The target is an HTH hxlR-type domain-containing protein from Candidatus Saccharibacteria.

Target sequence: MSMCDSFKNDPKFKEALRVVGDFWTLRIIAALENEDLRFCGIERALTDSNPATLTNRLKKLEEHKIVARREDNGDTVYTLTRHGAALLPIVQQVHQFTQEV

Starting nanobody, numbered sequentially along the chain: EVQLVESGGGLVQPGGSLRLSCVGSGRTFFRFLVGWYRQAPGQEPEFLARINSFAITEYADSVKGRFTISRDLAKSTVYLQMDYLKPEDTAVYYCNAVLESRGINAWGQGTQVTVSS

Every structure and binding change here is a computer prediction, not a measurement.

## Mutant 1: positions 30, 53 and 101

We begin with three substitutions in the nanobody: leucine in place of Phe30, aspartate in place of Ser53 and threonine in place of Ser101. Phe30, in CDR1, rests against the target's Leu80, Ala85 and Leu88. Ser53, in CDR2, hydrogen-bonds to target Glu33, while Ser101, in CDR3, only grazes target Asn34.

Predicted binding is sharply reduced, and no reliable pose emerges. Aspartate may repel Glu33, though we cannot separate the three effects. The starting design remains our reference, the best design so far.

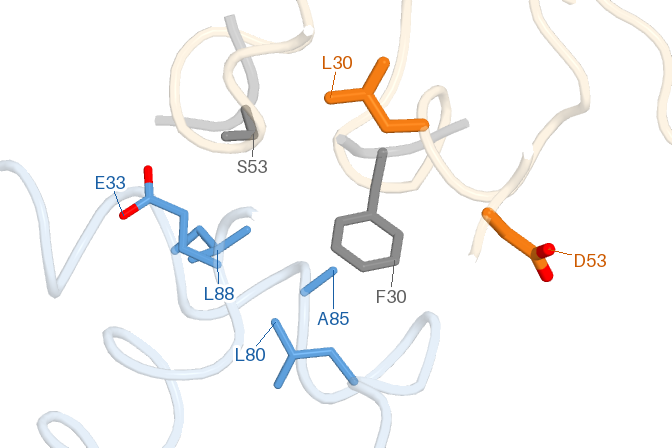
Leucine in place of Phe30 and aspartate in place of Ser53 near target Glu33, Leu80, Ala85 and Leu88, with old side chains gray, new ones orange and target residues blue. Each close-up shows one of several predicted models, with close polar atoms joined by dashes; the text counts only contacts that most of the models share.

## Mutant 2: position 31

Next comes lysine in place of Arg31. This CDR1 arginine hydrogen-bonds to the target backbone at Leu32, Glu33 and Glu35, lies along residues 33 to 35, and forms a salt bridge with target Asp36.

Computed binding goes down steeply, leaving no dependable pose. Lysine keeps the charge, but its single amine probably cannot reproduce the spread of hydrogen bonds from arginine's guanidinium group.

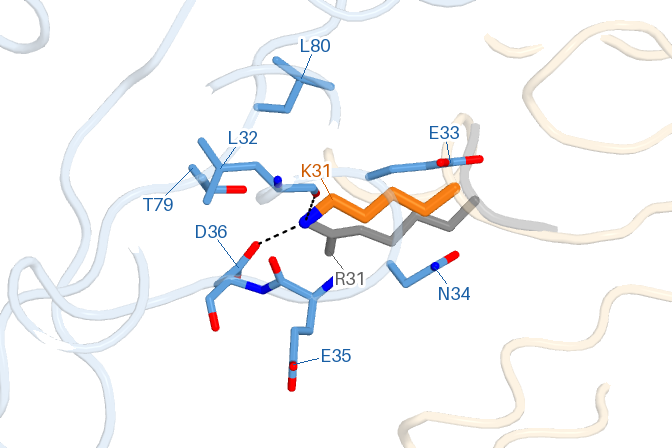
Lysine in place of Arg31, beside target residues Leu32 through Asp36.

## Mutant 3: positions 53, 54 and 56

In CDR2 we try tyrosine in place of Ser53, alanine in place of Phe54 and threonine in place of Ile56. Ser53 bonds to target Glu33, Phe54 nestles among target Glu33, Leu88, Val91 and Gln92, and Ile56 leans on Gln92.

This is a far poorer predicted binder, with no clear placement on the target. Losing the Phe54 ring is a plausible cause, but either other substitution could contribute.

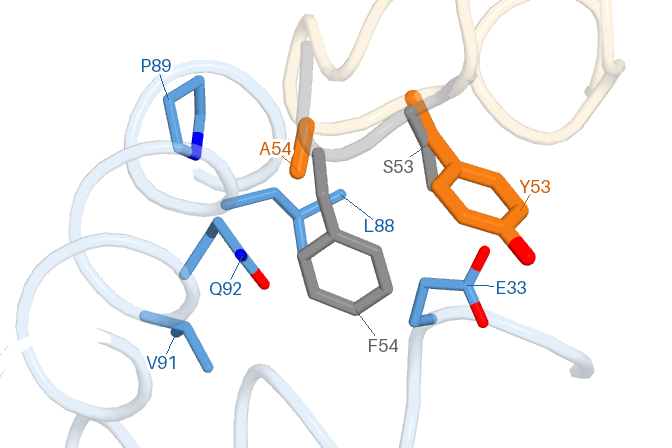
Tyrosine in place of Ser53 and alanine in place of Phe54, overlaid on the reference pose near target Glu33, Leu88, Val91 and Gln92.

## Mutant 4: position 27

Now consider lysine in place of Arg27, in CDR1. The arginine forms a salt bridge with target Asp36, hydrogen-bonds to target Thr79 and lies against target Arg70 despite their like charges.

The substitution is predicted to destabilize the complex severely, and the pose becomes uncertain. In this reference, lysine may be unable to engage Asp36 and Thr79 together while still suffering repulsion from Arg70.

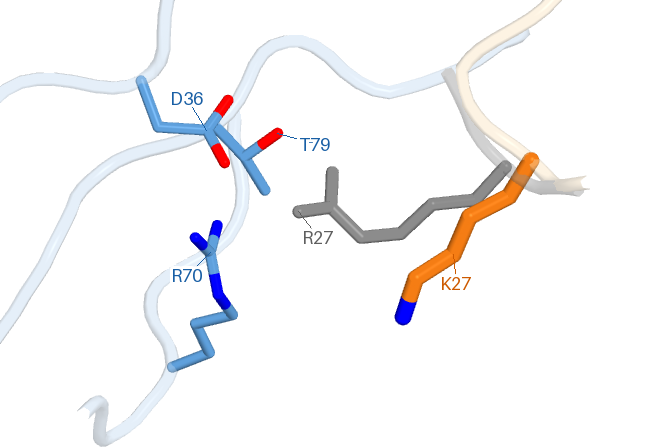
Lysine in place of Arg27, with target Asp36, Arg70 and Thr79.

## Mutant 5: position 31

Here we have serine in place of Arg31, the residue that grips the target from Leu32 to Asp36.

The mutant underperforms badly in silico and has no trustworthy pose. Serine is short and neutral, so it presumably supplies neither the backbone bonds nor the salt bridge.

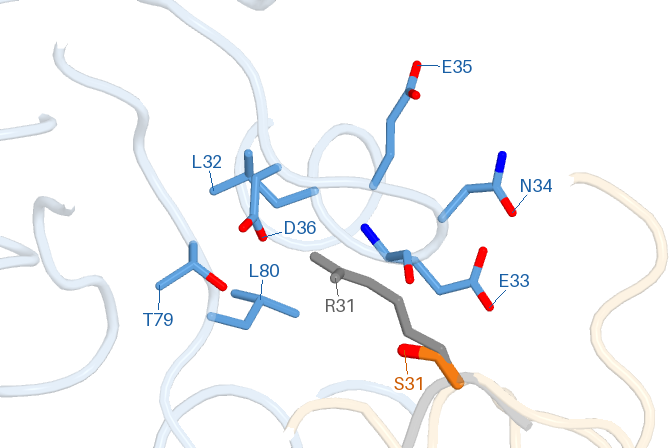
Serine in place of Arg31, overlaid on the reference pose beside target Leu32 through Asp36.

## Mutant 6: position 54

This mutant carries tyrosine in place of Phe54, whose ring sits among the target's Glu33, Leu88, Val91 and Gln92.

Predicted binding is improved, and this becomes the reference. Tyrosine touches the same four residues, so the contacts do not explain the gain. Its hydroxyl may suit a site that mixes polar and nonpolar side chains.

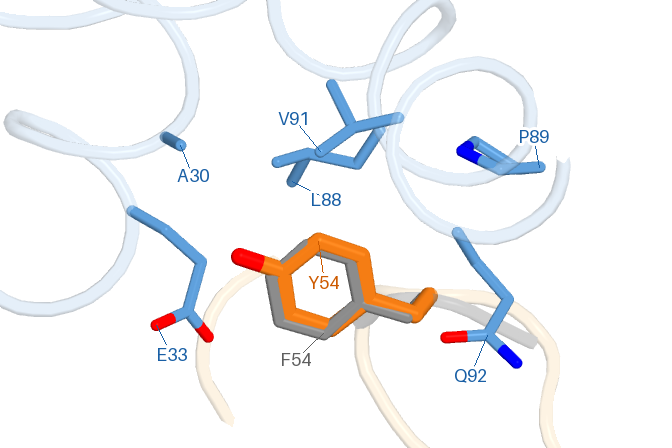
Tyrosine in place of Phe54, among target Glu33, Leu88, Val91 and Gln92.

## Mutant 7: positions 30, 54 and 101

We combine tyrosine in place of Phe30, alanine in place of Tyr54 and arginine in place of Ser101. On the target, Phe30 covers Leu80, Ala85 and Leu88, Tyr54 meets Glu33, Leu88, Val91 and Gln92, and Ser101 brushes Asn34.

Computed binding drops a long way, with no convincing pose. Alanine at 54 has now appeared in two much weaker predicted binders, which makes it a suspect, although neither isolates it.

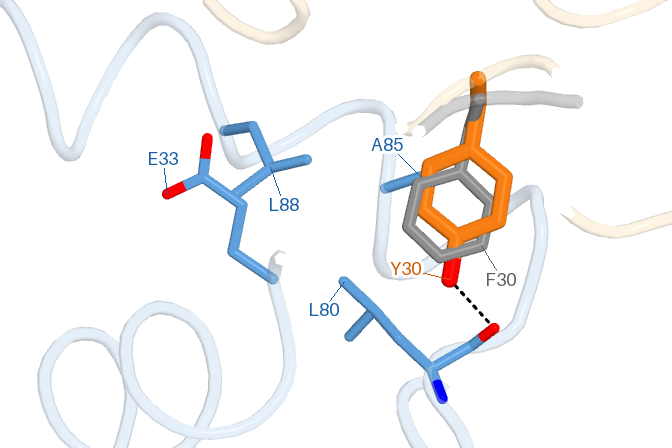
Tyrosine in place of Phe30, near target Glu33, Leu80, Ala85 and Leu88.

## Mutant 8: position 30

Take valine in place of Phe30, the ring lying on the target's Leu80, Ala85 and Leu88.

The result is a much poorer predicted binder whose pose is unresolved. Valine is hydrophobic too, but probably too short to span this patch.

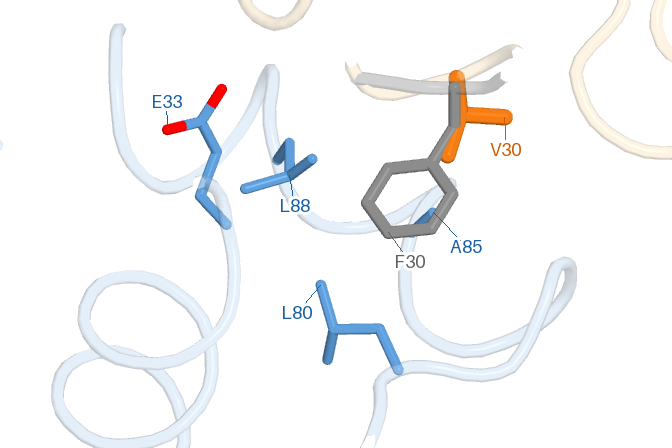
Valine in place of Phe30, overlaid on the reference pose near target Leu80, Ala85 and Leu88.

## Mutant 9: positions 27, 31 and 56

The substitutions are asparagine in place of Arg27, isoleucine in place of Arg31 and valine in place of Ile56. Both arginines pair with target Asp36, and Ile56 touches target Gln92.

Predicted binding is greatly reduced, and no pose is credible. Given the earlier single substitutions, losing Arg31 could be enough, as isoleucine offers neither charge nor side-chain hydrogen bonds.

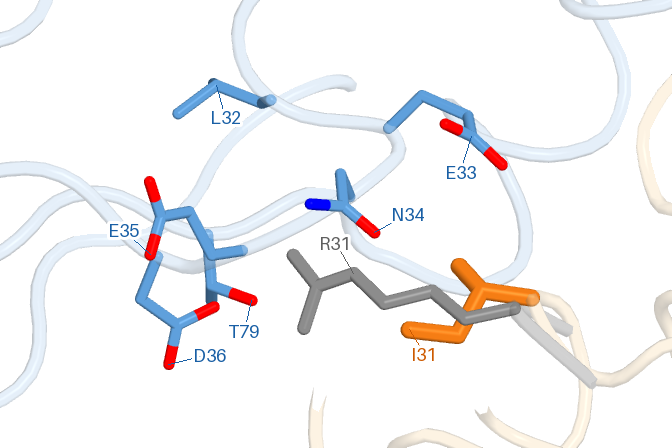
Isoleucine in place of Arg31, overlaid on the reference pose beside target Leu32 through Asp36.

## Mutant 10: positions 54, 55 and 99

Now we have phenylalanine in place of Tyr54, valine in place of Ala55 and asparagine in place of Leu99. Tyr54 occupies the site around target Leu88 and Val91, Ala55 touches target Pro89, and Leu99, in CDR3, has no consistent partner.

Predicted binding is essentially unchanged, so the reference stands. Positions 54 and 55 keep their partners and Asn99 finds none, while the nanobody's Phe30 loses touch with target Leu88. The other substitutions might offset the return to phenylalanine, but the contacts do not show how.

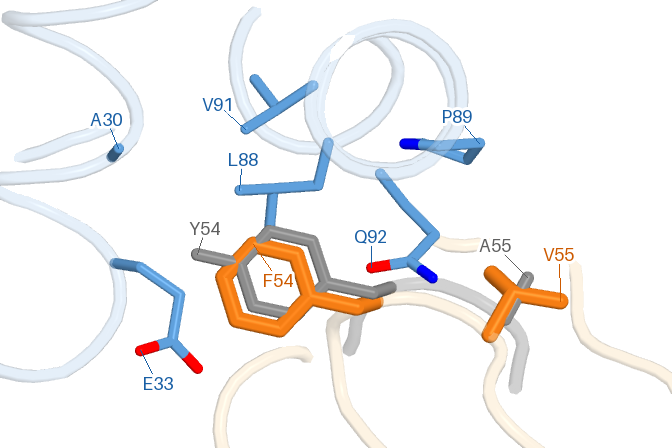
Phenylalanine in place of Tyr54 and valine in place of Ala55, with target Glu33, Leu88, Pro89, Val91 and Gln92.

## Mutant 11: positions 30, 55 and 101

We next combine tyrosine in place of Phe30, valine in place of Ala55 and lysine in place of Ser101. Phe30 lies on target Leu80, Ala85 and Leu88, Ala55 meets target Pro89, and Ser101 skims target Asn34.

The mutant outperforms the reference in silico and replaces it, carrying all three substitutions forward. Tyr30 hydrogen-bonds to the target's Leu80 backbone and rests on Leu80, Arg82 and Ala85. Val55 stays on Pro89, and Lys101 forms a salt bridge with target Glu35. Meanwhile the nanobody's Arg27 lets go of target Asp36 and Arg70. The new polar bonds plausibly help, but no single substitution can take the credit.

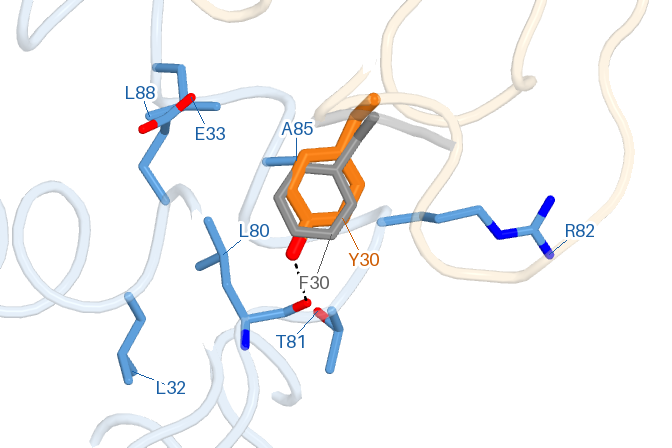
Tyrosine in place of Phe30, near target Leu80, Arg82, Ala85 and Leu88.

## Mutant 12: position 54

Here is valine in place of Tyr54, which contacts the target's Glu33, Leu88, Val91 and Gln92.

This is predicted to destabilize the complex strongly, and no firm pose is found. A short, branched side chain probably leaves much of the ring's site empty.

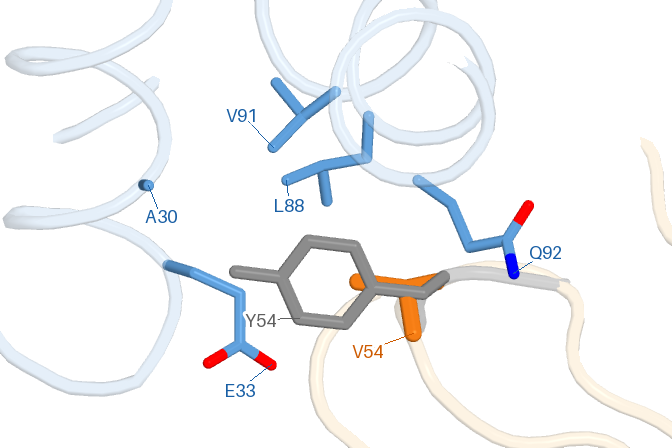
Valine in place of Tyr54, overlaid on the reference pose among target Glu33, Leu88, Val91 and Gln92.

## Mutant 13: position 27

We turn to glutamate in place of Arg27. In the current reference, this arginine makes only glancing contact with target Arg82.

Computed binding goes up, giving us a new reference. Glu27 lies against Arg82, forms a salt bridge with it and hydrogen-bonds to its backbone. The nanobody's Tyr30 also gains contact with target Leu88.

Why does charge reversal help where lysine hurt? Lysine was tried while Arg27 still paired with Asp36. With that pairing gone and Arg82 the neighbor, a negative charge is likely the better match.

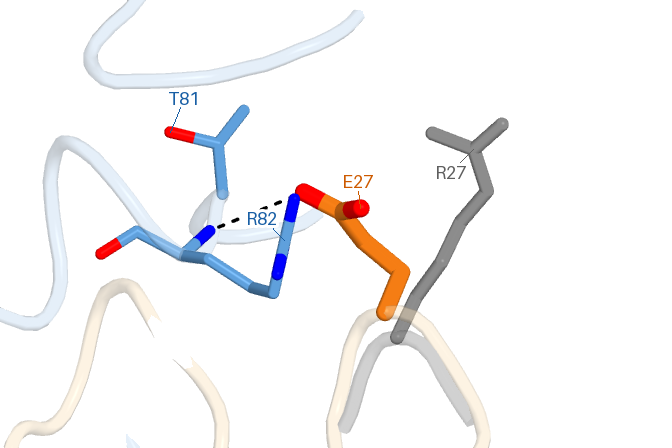
Glutamate in place of Arg27, beside target Thr81 and Arg82.

## Mutant 14: position 31

Consider histidine in place of Arg31, which still bonds to the target's loop backbone and to Asp36.

Predicted binding falls heavily, without a reliable pose. Histidine can hydrogen-bond, but it is shorter and mostly neutral, so it probably cannot sustain arginine's network.

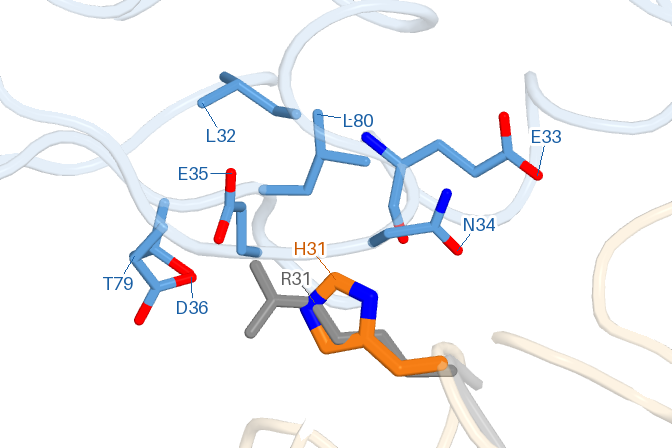
Histidine in place of Arg31, beside target Leu32 through Asp36.

## Mutant 15: position 53

This time tyrosine in place of Ser53 comes alone. The serine touches target Glu33 and hydrogen-bonds to it.

The mutant is a far poorer predicted binder. Tyr53 keeps the bond and reaches target Asn34 and Leu88, and the nanobody's Tyr54 gains a hydrogen bond to Glu33. However, nanobody residues Arg31 and Tyr54 both lose their packing against Glu33, and Tyr54 also loses target Val91. The bulky ring seems to gain its contacts by displacing more valuable neighbors.

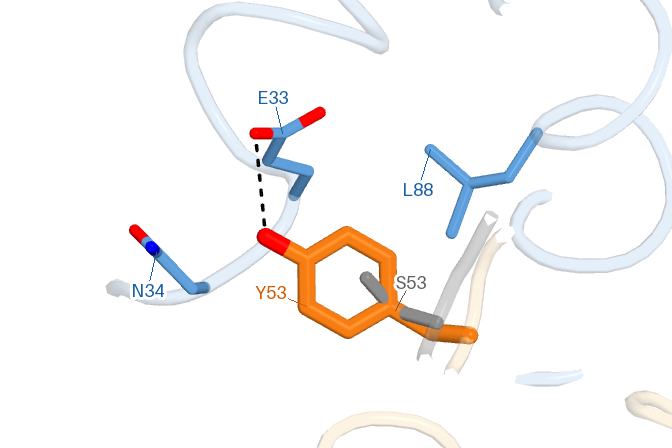
Tyrosine in place of Ser53, with target Glu33, Asn34 and Leu88.

## Mutant 16: position 54

We try leucine in place of Tyr54, whose ring extends from target Glu33 and Leu88 to Val91 and Gln92.

Computed binding goes down substantially. Leucine retains Glu33 and Leu88 but misses Val91 and Gln92, suggesting that the site needs the reach and flat face of a ring.

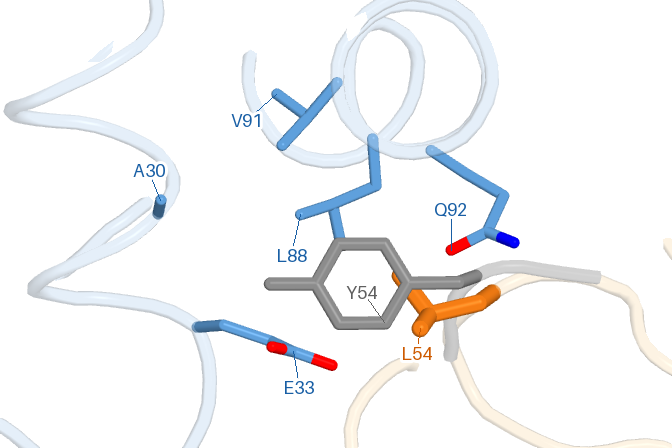
Leucine in place of Tyr54, among target Glu33, Leu88, Val91 and Gln92.

## Mutant 17: positions 30, 54 and 102

This mutant has asparagine in place of Tyr30, tryptophan in place of Tyr54 and tyrosine in place of Arg102. The two tyrosines share target Leu88, with Tyr30 also bonding to target Leu80 and Tyr54 reaching target Val91. Arg102, in CDR3, has no lasting contact.

It underperforms by a wide margin in silico, and its placement is uncertain. Asparagine may cover too little surface, or tryptophan may be too large, but these effects are not separated.

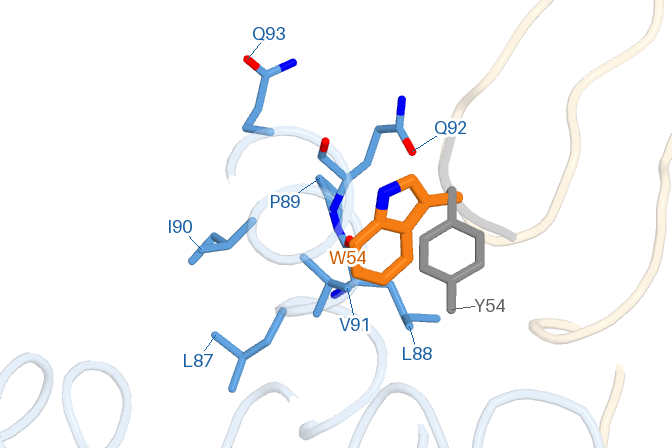
Tryptophan in place of Tyr54, overlaid on the reference pose beside target Leu87 through Gln93.

## Mutant 18: positions 30, 31 and 54

Now come glutamate in place of Tyr30, lysine in place of Arg31 and histidine in place of Tyr54. The tyrosines cover the target surface around Leu88, while Arg31 holds target Leu32 through Asp36.

Predicted binding is drastically reduced, with no dependable pose. Lysine at 31 was already very costly alone, and making both ring positions more polar may add to the loss.

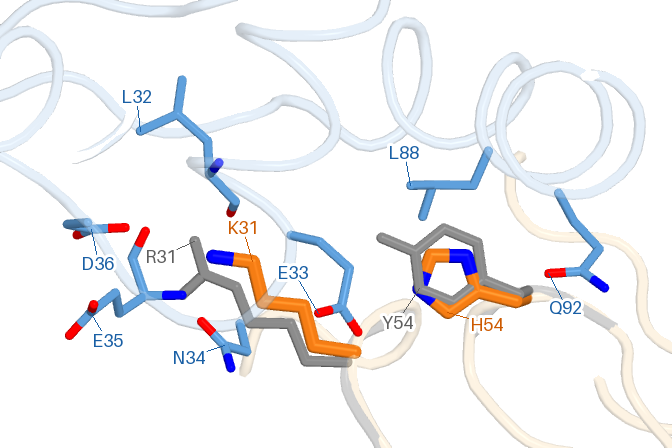
Histidine in place of Tyr54 and lysine in place of Arg31, overlaid on the reference pose near target Leu32 through Asp36, Leu88 and Gln92.

## What this target wants

The best design is mutant 13, carrying Glu27, Tyr30, Tyr54, Val55 and Lys101. It is a far better predicted binder than the starting nanobody, though confidence in its modelled interface is only moderate.

Final sequence: EVQLVESGGGLVQPGGSLRLSCVGSGETFYRFLVGWYRQAPGQEPEFLARINSYVITEYADSVKGRFTISRDLAKSTVYLQMDYLKPEDTAVYYCNAVLEKRGINAWGQGTQVTVSS

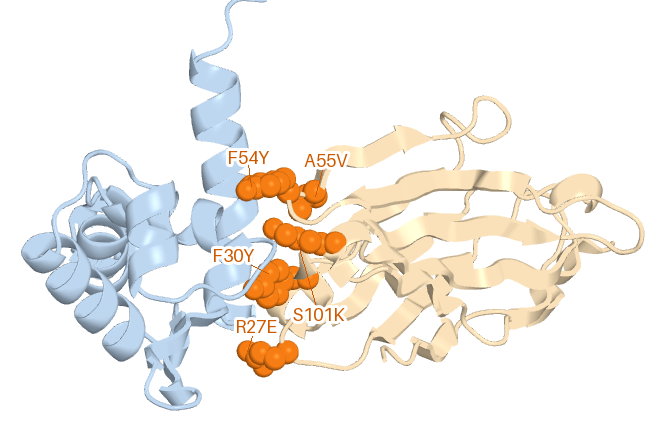
The final complex, with the target pale blue, the nanobody pale orange and the side chains that differ from the start as orange spheres.

The predictions favor arginine at nanobody position 31, bonding to the target's loop backbone and Asp36. They also favor phenylalanine or tyrosine at 30 and 54, over the target's helical surface around Leu88. Tyrosine has the edge at 54, and at 30 it adds a bond to target Leu80. Between them, a small serine at 53 engages target Glu33 without crowding.

Around this core, the predictions favor complementary charges: Glu27 against target Arg82 in this design and, less certainly because it was never tested alone, Lys101 against target Glu35. The nanobody's Ile56 rests on target Gln92, its framework Leu73 on target Ala85, Ala86 and Pro89, and its Ala74 backbone bonds to Arg82. Val55 comes along with no demonstrated benefit of its own.

The predictions argue against replacing Arg31, even with lysine, against trading either ring for a smaller aliphatic side chain, and against a bulky ring at 53.